# Minibinder substitutions against a Rhipicephalinae lipocalin

The target is a lipocalin from Rhipicephalinae.

Target sequence: MGELGPPGGPMKLDRKVYDAAGVIKMISTFNYLVFISDSENNTVFECTSAKRLYVDPEALSATYLWMFPITGREVLLRIHDGGPPGIVQFEMYKDDLPREAIVYYTNYENCAIIQADIHGEQCILWTNDKVEKAVPRDCVDYFVDSCGVIAPAHSRDLCPDY

Starting binder sequence: SEDFFNQYLDPDDPEQSVQTKFDAGEKIMAIAKRRGFSEEDMKELEGLKKEFMEKRAEFEEKFEAGEDTDEIVKELKEIFEEIMDLFDELLLR

Structure prediction before any mutation:
């Protein structure tokens, strides 16, 4: 109920490094993302989601509206390739300093695992809305392995509807 | 619309560049209406969207005629950035 399914048994998880083409594929794939879990069990991000407003083909970037329904706040967030493989950069739309995040995993379908320095180092499992109630095993396994989480929790069970 | 955002962007496709900004503008207007921005603020957003739509009509005309659209696409980008800047400001209020 308030937990992700158990991680898979002992298996080797292949690690990928996501270059610029991979970042472009990721931002083109995910028109809507919901926060599922993080490594810190941080309540600040509970119930949040991100809706893609547009993809900018010239800048190879996407702008998301990050929604915090518990506080009623919304923030614009721009995401683009960070240069080095596995790194994305993001900034608040009016923020003049970009920040970095690490993409640990995406299946380019329904989940992404991203580490960013927001309120300390946060390692976050995101999914689309289609699987938020039944997170795929590959997503859970990579979240546990990448973020070092022992008992992953599912944050969406008690969230208000928008 | 969203079905055409397959897996990759093409930075050299002016139709995709214009279409993604048009789609974003539609989403912005819907969000602004739901948030209940003031009549004055909505009028300013609507004015910028009208400018965008007028320039988009010029783009479509030149694009169908096979003419160079680089300057129109640049102008559309500038108008869209004004829309995004205003929207971001209004979200903070």
């Amino acid at each position: 109920m308030g937990e992700l399914g158990p991680p898979g048994g002992p298996m080797k998880l292949d690690r990928k490094v996501y270059d610029a083409a991979g970042v472009i594929k990721m931002i083109s794939t995910f028109n809507y993302l919901v926060f599922i879990s993080d490594s810190e069990n941080n309540t600040v991000f509970e119930c949040t989601s991100a809706k893609r407003l547009y993809v900018d083909p010239e800048a190879l970037s996407a702008t998301y509206l990050w929604m915090f329904p518990i506080t009623g706040r919304e923030v614009l967030l721009r995401i683009h390739d960070g240069g080095p493989p596995g790194i994305v950069q993001f900034e608040m739309y009016k923020d003049d300093l970009p920040r970095e995040a690490i993409v640990y995993y995406t299946n380019y379908e329904n989940c992404a695992i991203i580490q960013a320095d927001i309120h300390g180092e946060q390692c976050i499992l995101w999914t689309n809305d289609k699987v938020e109630k039944a997170v795929p095993r590959d997503c859970v396994d990579y979240f546990v392995d990448s973020c070092g989480v022992i008992a992953p929790a599912h944050s969406r069970d008690l969230c208000p509807d928008y | 619309s969203e079905d055409f955002f397959n897996q990759y962007l093409d930075p050299d496709d002016p139709e995709q560049s214009v279409q993604t900004k048009f789609d974003a503008g539609e989403k912005i207007m819907a969000i602004a209406k739901r948030r209940g921005f003031s009549e004055e603020d909505m009028k300013e957003l609507e004015g910028l969207k009208k400018e965008f739509m007028e320039k988009r009509a010029e783009f479509e005309e030149k694009f169908e005629a096979g003419e160079d659209t680089d300057e129109i696409v640049k102008e559309l980008k500038e108008i869209f950035e004004e829309i995004m800047d205003l929207f971001d400001e209004l979200l903070l209020r």

All structures here, and the effect of every sequence change, come from computational prediction rather than measurement.

## The target's strands

The first mutant is K27N, in binder helix 2, where the lysine hydrogen-bonds to the backbone of target R52 and rests against L53. The substitution is predicted to be helpful and becomes the baseline. Asparagine only grazes target K51, R52 and L53, while binder I31 gains contact with K51. Removing a positive charge beside two basic residues may outweigh the lost hydrogen bond.

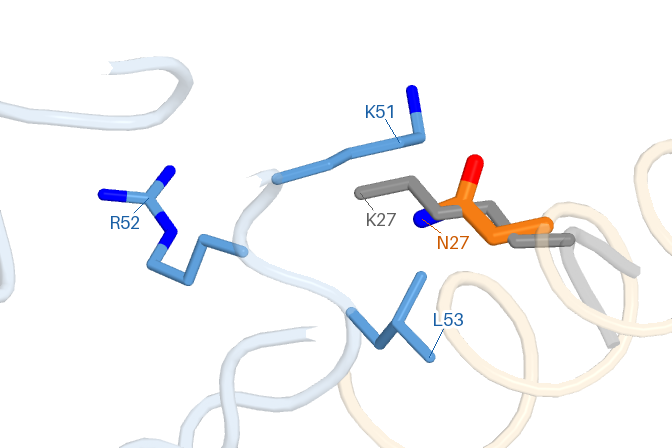
K27N beside target K51, R52 and L53, with the old side chain gray, the new one orange and target residues blue. The close-ups each come from a single predicted structure, whose polar contacts are dashed; the discussion ignores those that don't recur across predictions.

L91T, in binder helix 4, replaces a leucine lying against target E74 and L76. It is predicted to be very harmful, and the baseline keeps leucine. The mutant has no reliable placement on the target. Threonine is shorter, more polar and less suited to a helix, so it probably cannot maintain the nonpolar contact.

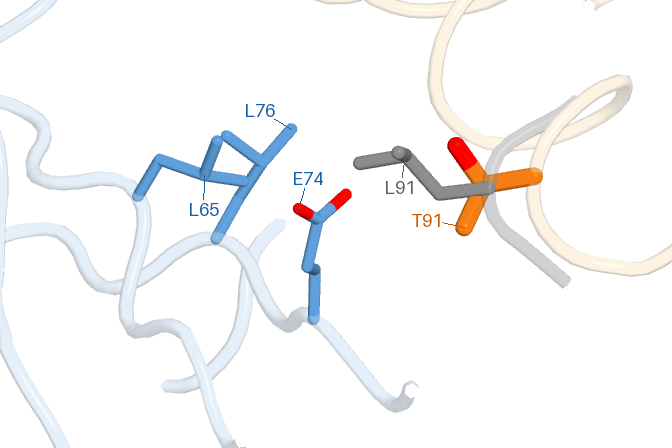
L91T overlaid on the baseline pose, with target L65, E74 and L76.

Binder A24, in helix 2, sits against target Y54. Changing it to isoleucine, A24I, is predicted to do severe harm and is dropped. No dependable complex emerges, perhaps because a branched side chain cannot fit where a methyl group meets the ring.

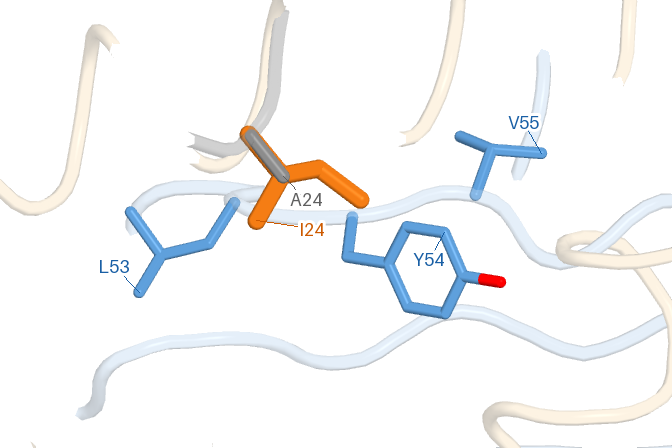
A24I overlaid on the baseline pose, with target L53, Y54 and V55.

N27D puts a charge on the binder residue that grazes target K51, R52 and L53. The prediction is strongly harmful, so asparagine stays. The binding arrangement becomes uncertain, which the contacts do not explain: an acid might be expected to suit these basic neighbors.

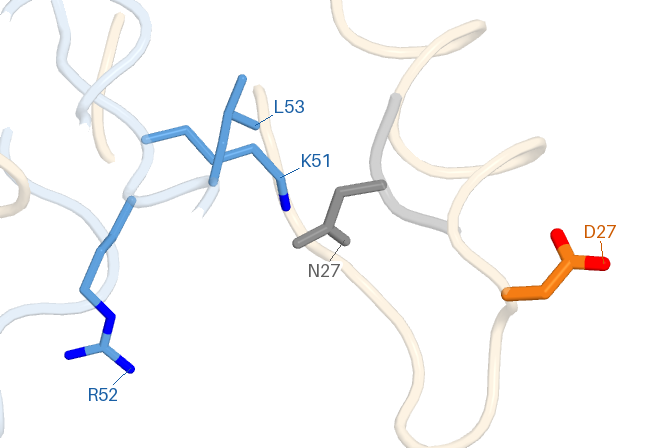
N27D overlaid on the baseline pose, with target K51, R52 and L53.

## Around target P57

P11Y alters a binder loop proline that contacts target E58 and L60. This mutant is predicted to be very harmful and is set aside. It yields no trustworthy pose. Proline restricts the backbone, and the loop may need that restraint to present itself to the target.

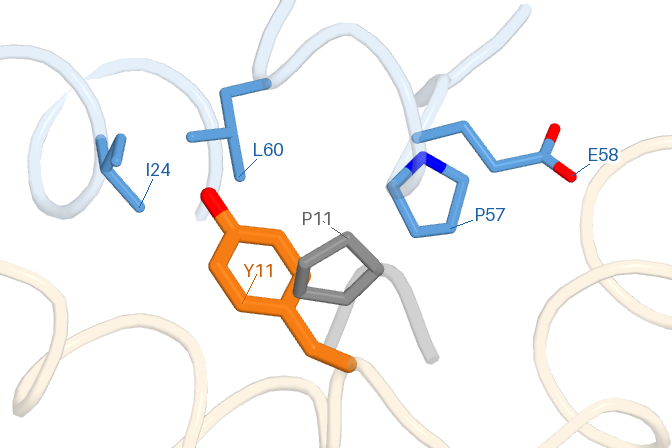
P11Y overlaid on the baseline pose, with target I24, P57, E58 and L60.

In binder helix 2, T20 hydrogen-bonds to the backbone of target V55 and touches V55 and P57. T20L is predicted to be helpful and joins K27N in the baseline. Leucine lies against target Y54 and P57, while binder P11 gains contact with P57 and binder M84 with T63. Binder Q16 loses target P57, binder I31 loses K51, and binder K21 loses its salt bridge to E58. Nonpolar packing against the two rings plausibly repays these losses.

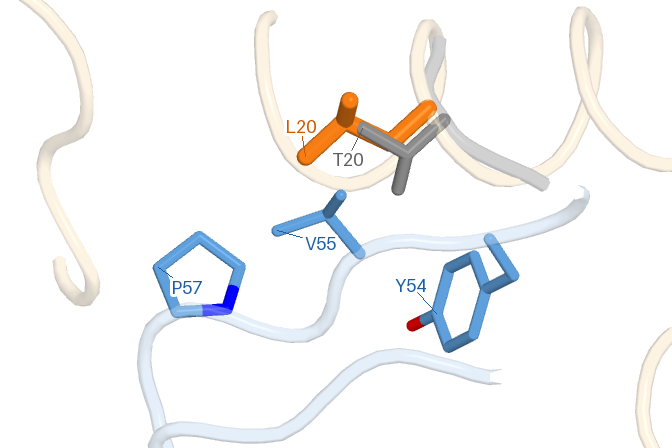
T20L with target Y54, V55 and P57.

L9F enlarges a binder loop residue that rests on target V55 and P57. It is predicted to be harmless but brings no clear gain, so leucine is retained. Phenylalanine only brushes target I24, which suggests that the leucine's contacts are not essential.

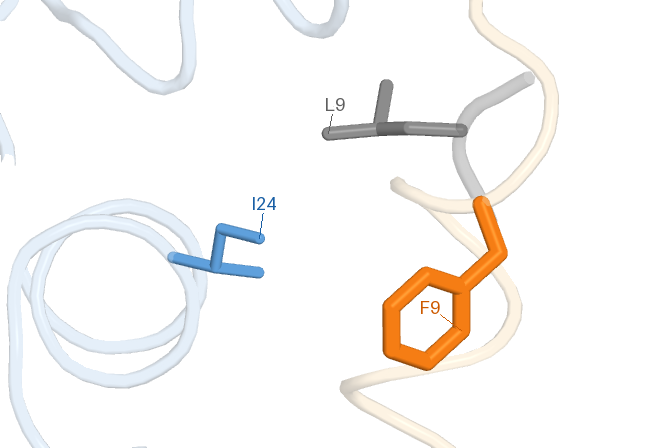
L9F near target I24, with the baseline binder overlaid on the mutant's pose.

## Binder helix 2 and the preceding loop

Binder I28 makes only glancing contact with target L53. For I28N, the predicted effect is very harmful, and isoleucine remains. The mutant cannot be placed with confidence. So light a contact hardly explains this; isoleucine may instead support the binder's own helix packing.

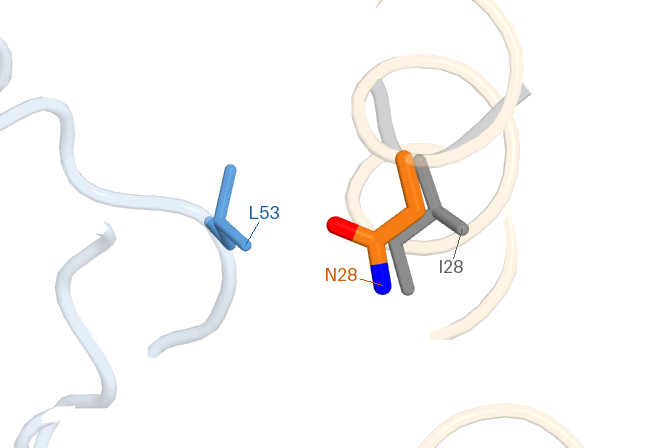
I28N overlaid on the baseline pose, with target L53.

P11L revisits the binder's loop proline, which now touches target P57 and E58. It is predicted to be severely harmful and is not kept. As with tyrosine, no reliable pose results. Since aromatic and aliphatic replacements fare alike, proline's compact, constrained shape is probably what matters.

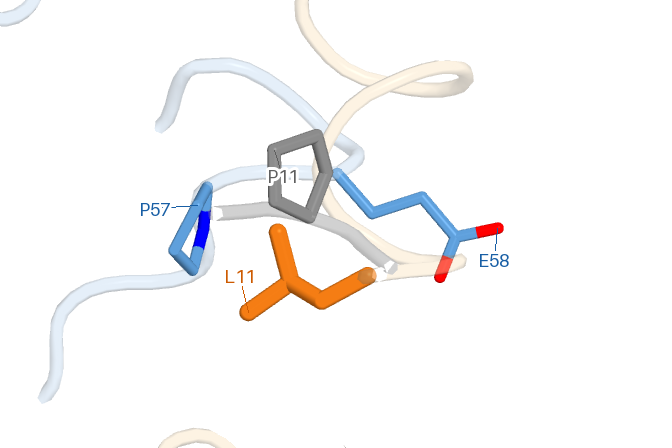
P11L overlaid on the baseline pose, with target P57 and E58.

L20H places histidine where the binder's leucine meets target Y54 and P57. Great harm is predicted, and the baseline keeps L20. The modelled complex is no longer dependable. A rigid, polar ring probably suits this patch poorly, consistent with leucine also outperforming polar threonine.

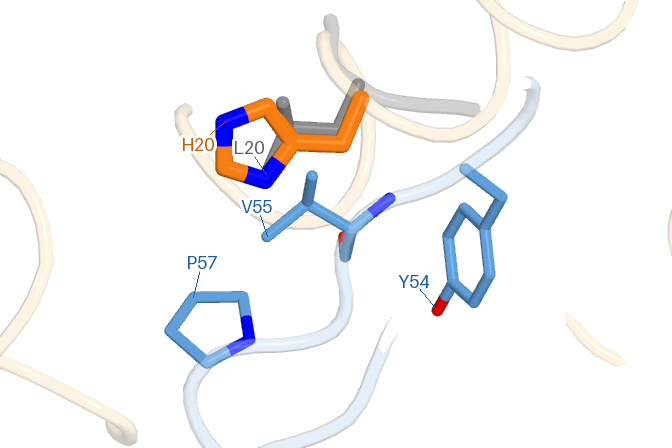
L20H with target Y54, V55 and P57.

A24M/F80M changes two binder residues that contact target Y54, one from helix 2 and one from helix 4. Together they are predicted to be very harmful, and neither is carried forward. The pose is unresolved. Crowding at position 24 would agree with A24I, but losing the aromatic ring at 80 could also contribute, and this mutant cannot separate the two.

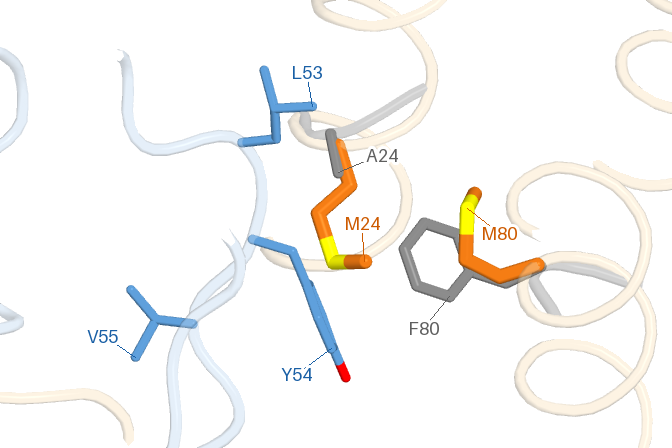
A24M/F80M overlaid on the baseline pose, with target L53, Y54 and V55.

## Binder helix 4 and other contacts along the interface

L91F puts an aromatic ring in place of the binder leucine touching target L76. The substitution is predicted to be highly harmful, leaving the baseline unchanged. No convincing placement is found. With both smaller threonine and larger phenylalanine disfavored, the site seems to need leucine's size and shape as well as its hydrophobicity.

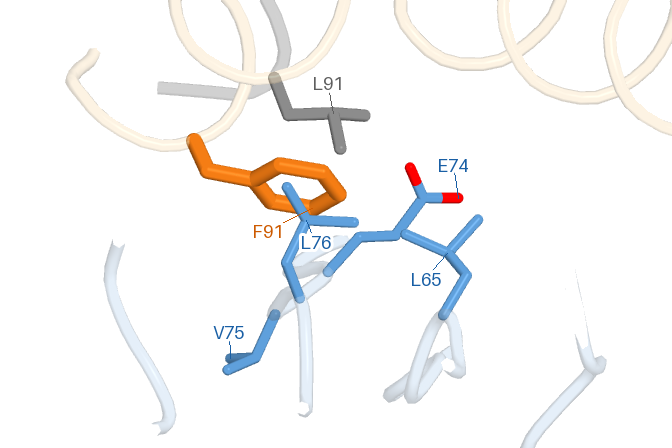
L91F with target L65, E74, V75 and L76.

Binder D85, in helix 4, lies at the fringe of target Y93. D85N is predicted to be harmless, with no clear benefit, and is not adopted. Asparagine grazes target Y93 and K94, binder E81 gains a hydrogen bond to Y93, and binder D88 gains contact with K94. The charge at this peripheral position appears to matter little.

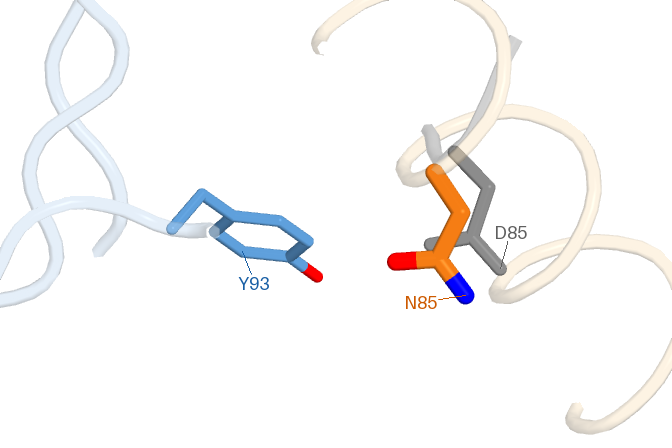
D85N with target Y93.

F5M/D88G combines a change in binder helix 1, where F5 has no consistent target contact, with one in helix 4, where D88 touches target L76 and Y93. The pair is predicted to be helpful, and both enter the baseline. Methionine reaches target V55, while glycine only skims L76 and Y93. Binder M84 trades target Y93 for L76, binder D85 gains a backbone hydrogen bond with Y93, and binder E2 meets target N31. The new nonpolar contact may help, as may removing an acid beside target L76, but neither substitution is tested alone.

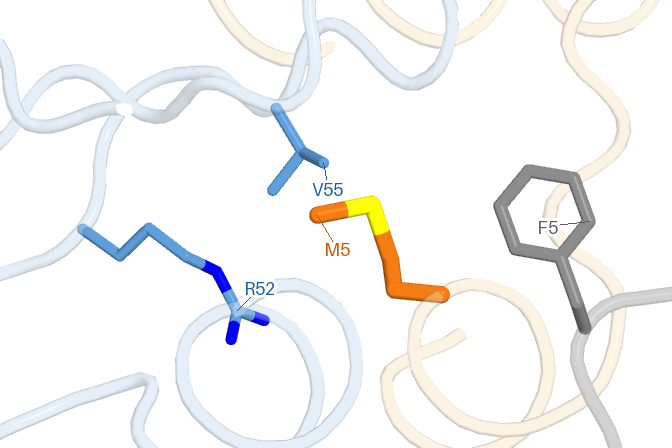
F5M from the F5M/D88G mutant, with target R52 and V55 and the previous binder overlaid on the new pose.

K21R lengthens a basic residue in binder helix 2 that both hydrogen-bonds to and lies against target Y54. It is predicted to be harmful, so lysine stays. Arginine preserves both interactions and adds a salt bridge to target D56, and binder E81 forms another with target R78. However, binder E2 loses target N31 and binder M84 loses L76. The binder may shift so that exposed salt bridges come at the expense of more useful packing.

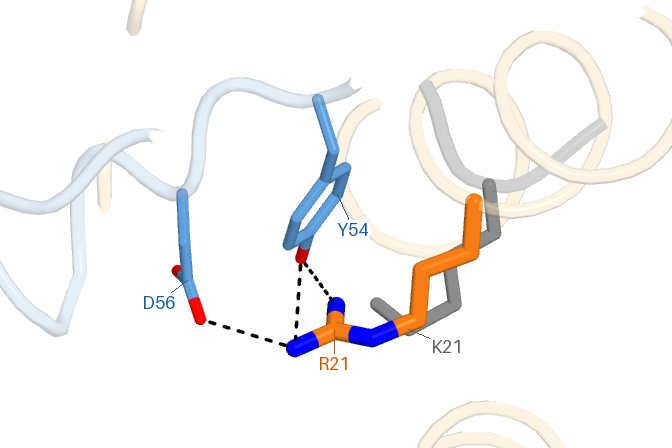
K21R with target Y54 and D56.

## The whole interface

The best design overall carries F5M/T20L/K27N/D88G. It is predicted to be a large improvement on the start, and its interface is modelled with confidence.

Final binder sequence: SEDFMNQYLDPDDPEQSVQLKFDAGENIMAIAKRRGFSEEDMKELEGLKKEFMEKRAEFEEKFEAGEDTDEIVKELKEIFEEIMDLFGELLLR

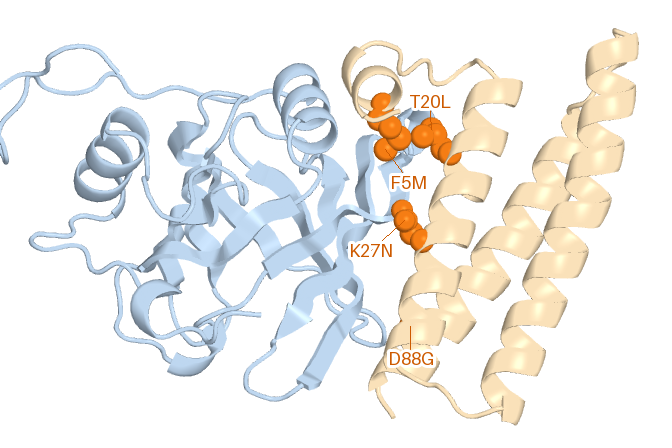
The final complex, with the target pale blue, the binder pale orange and side chains that differ from the start as orange spheres.

The predictions favor close nonpolar packing on two target patches. At Y54 and P57, they favor leucine at binder position 20, a small alanine at 24 and proline at 11, with F80 and K21 also against the tyrosine. At target L65 and L76, they favor leucine at binder position 91, accompanied by I31, M84 and F87. Beside target K51 and R52, neutral asparagine at binder position 27 is preferred to lysine or aspartate. M5 and G88 are supported only as a pair, and the salt bridges from binder R34 and R35 to target E74 remain untested.

Binder positions 9 and 85 tolerate the replacements tried. The predictions argue against added bulk at 24, replacing the proline at 11, polar residues at 20, 28 or 91, and an aromatic ring at 91. They also disfavor arginine at 21, where extra salt bridges do not bring a better predicted interface.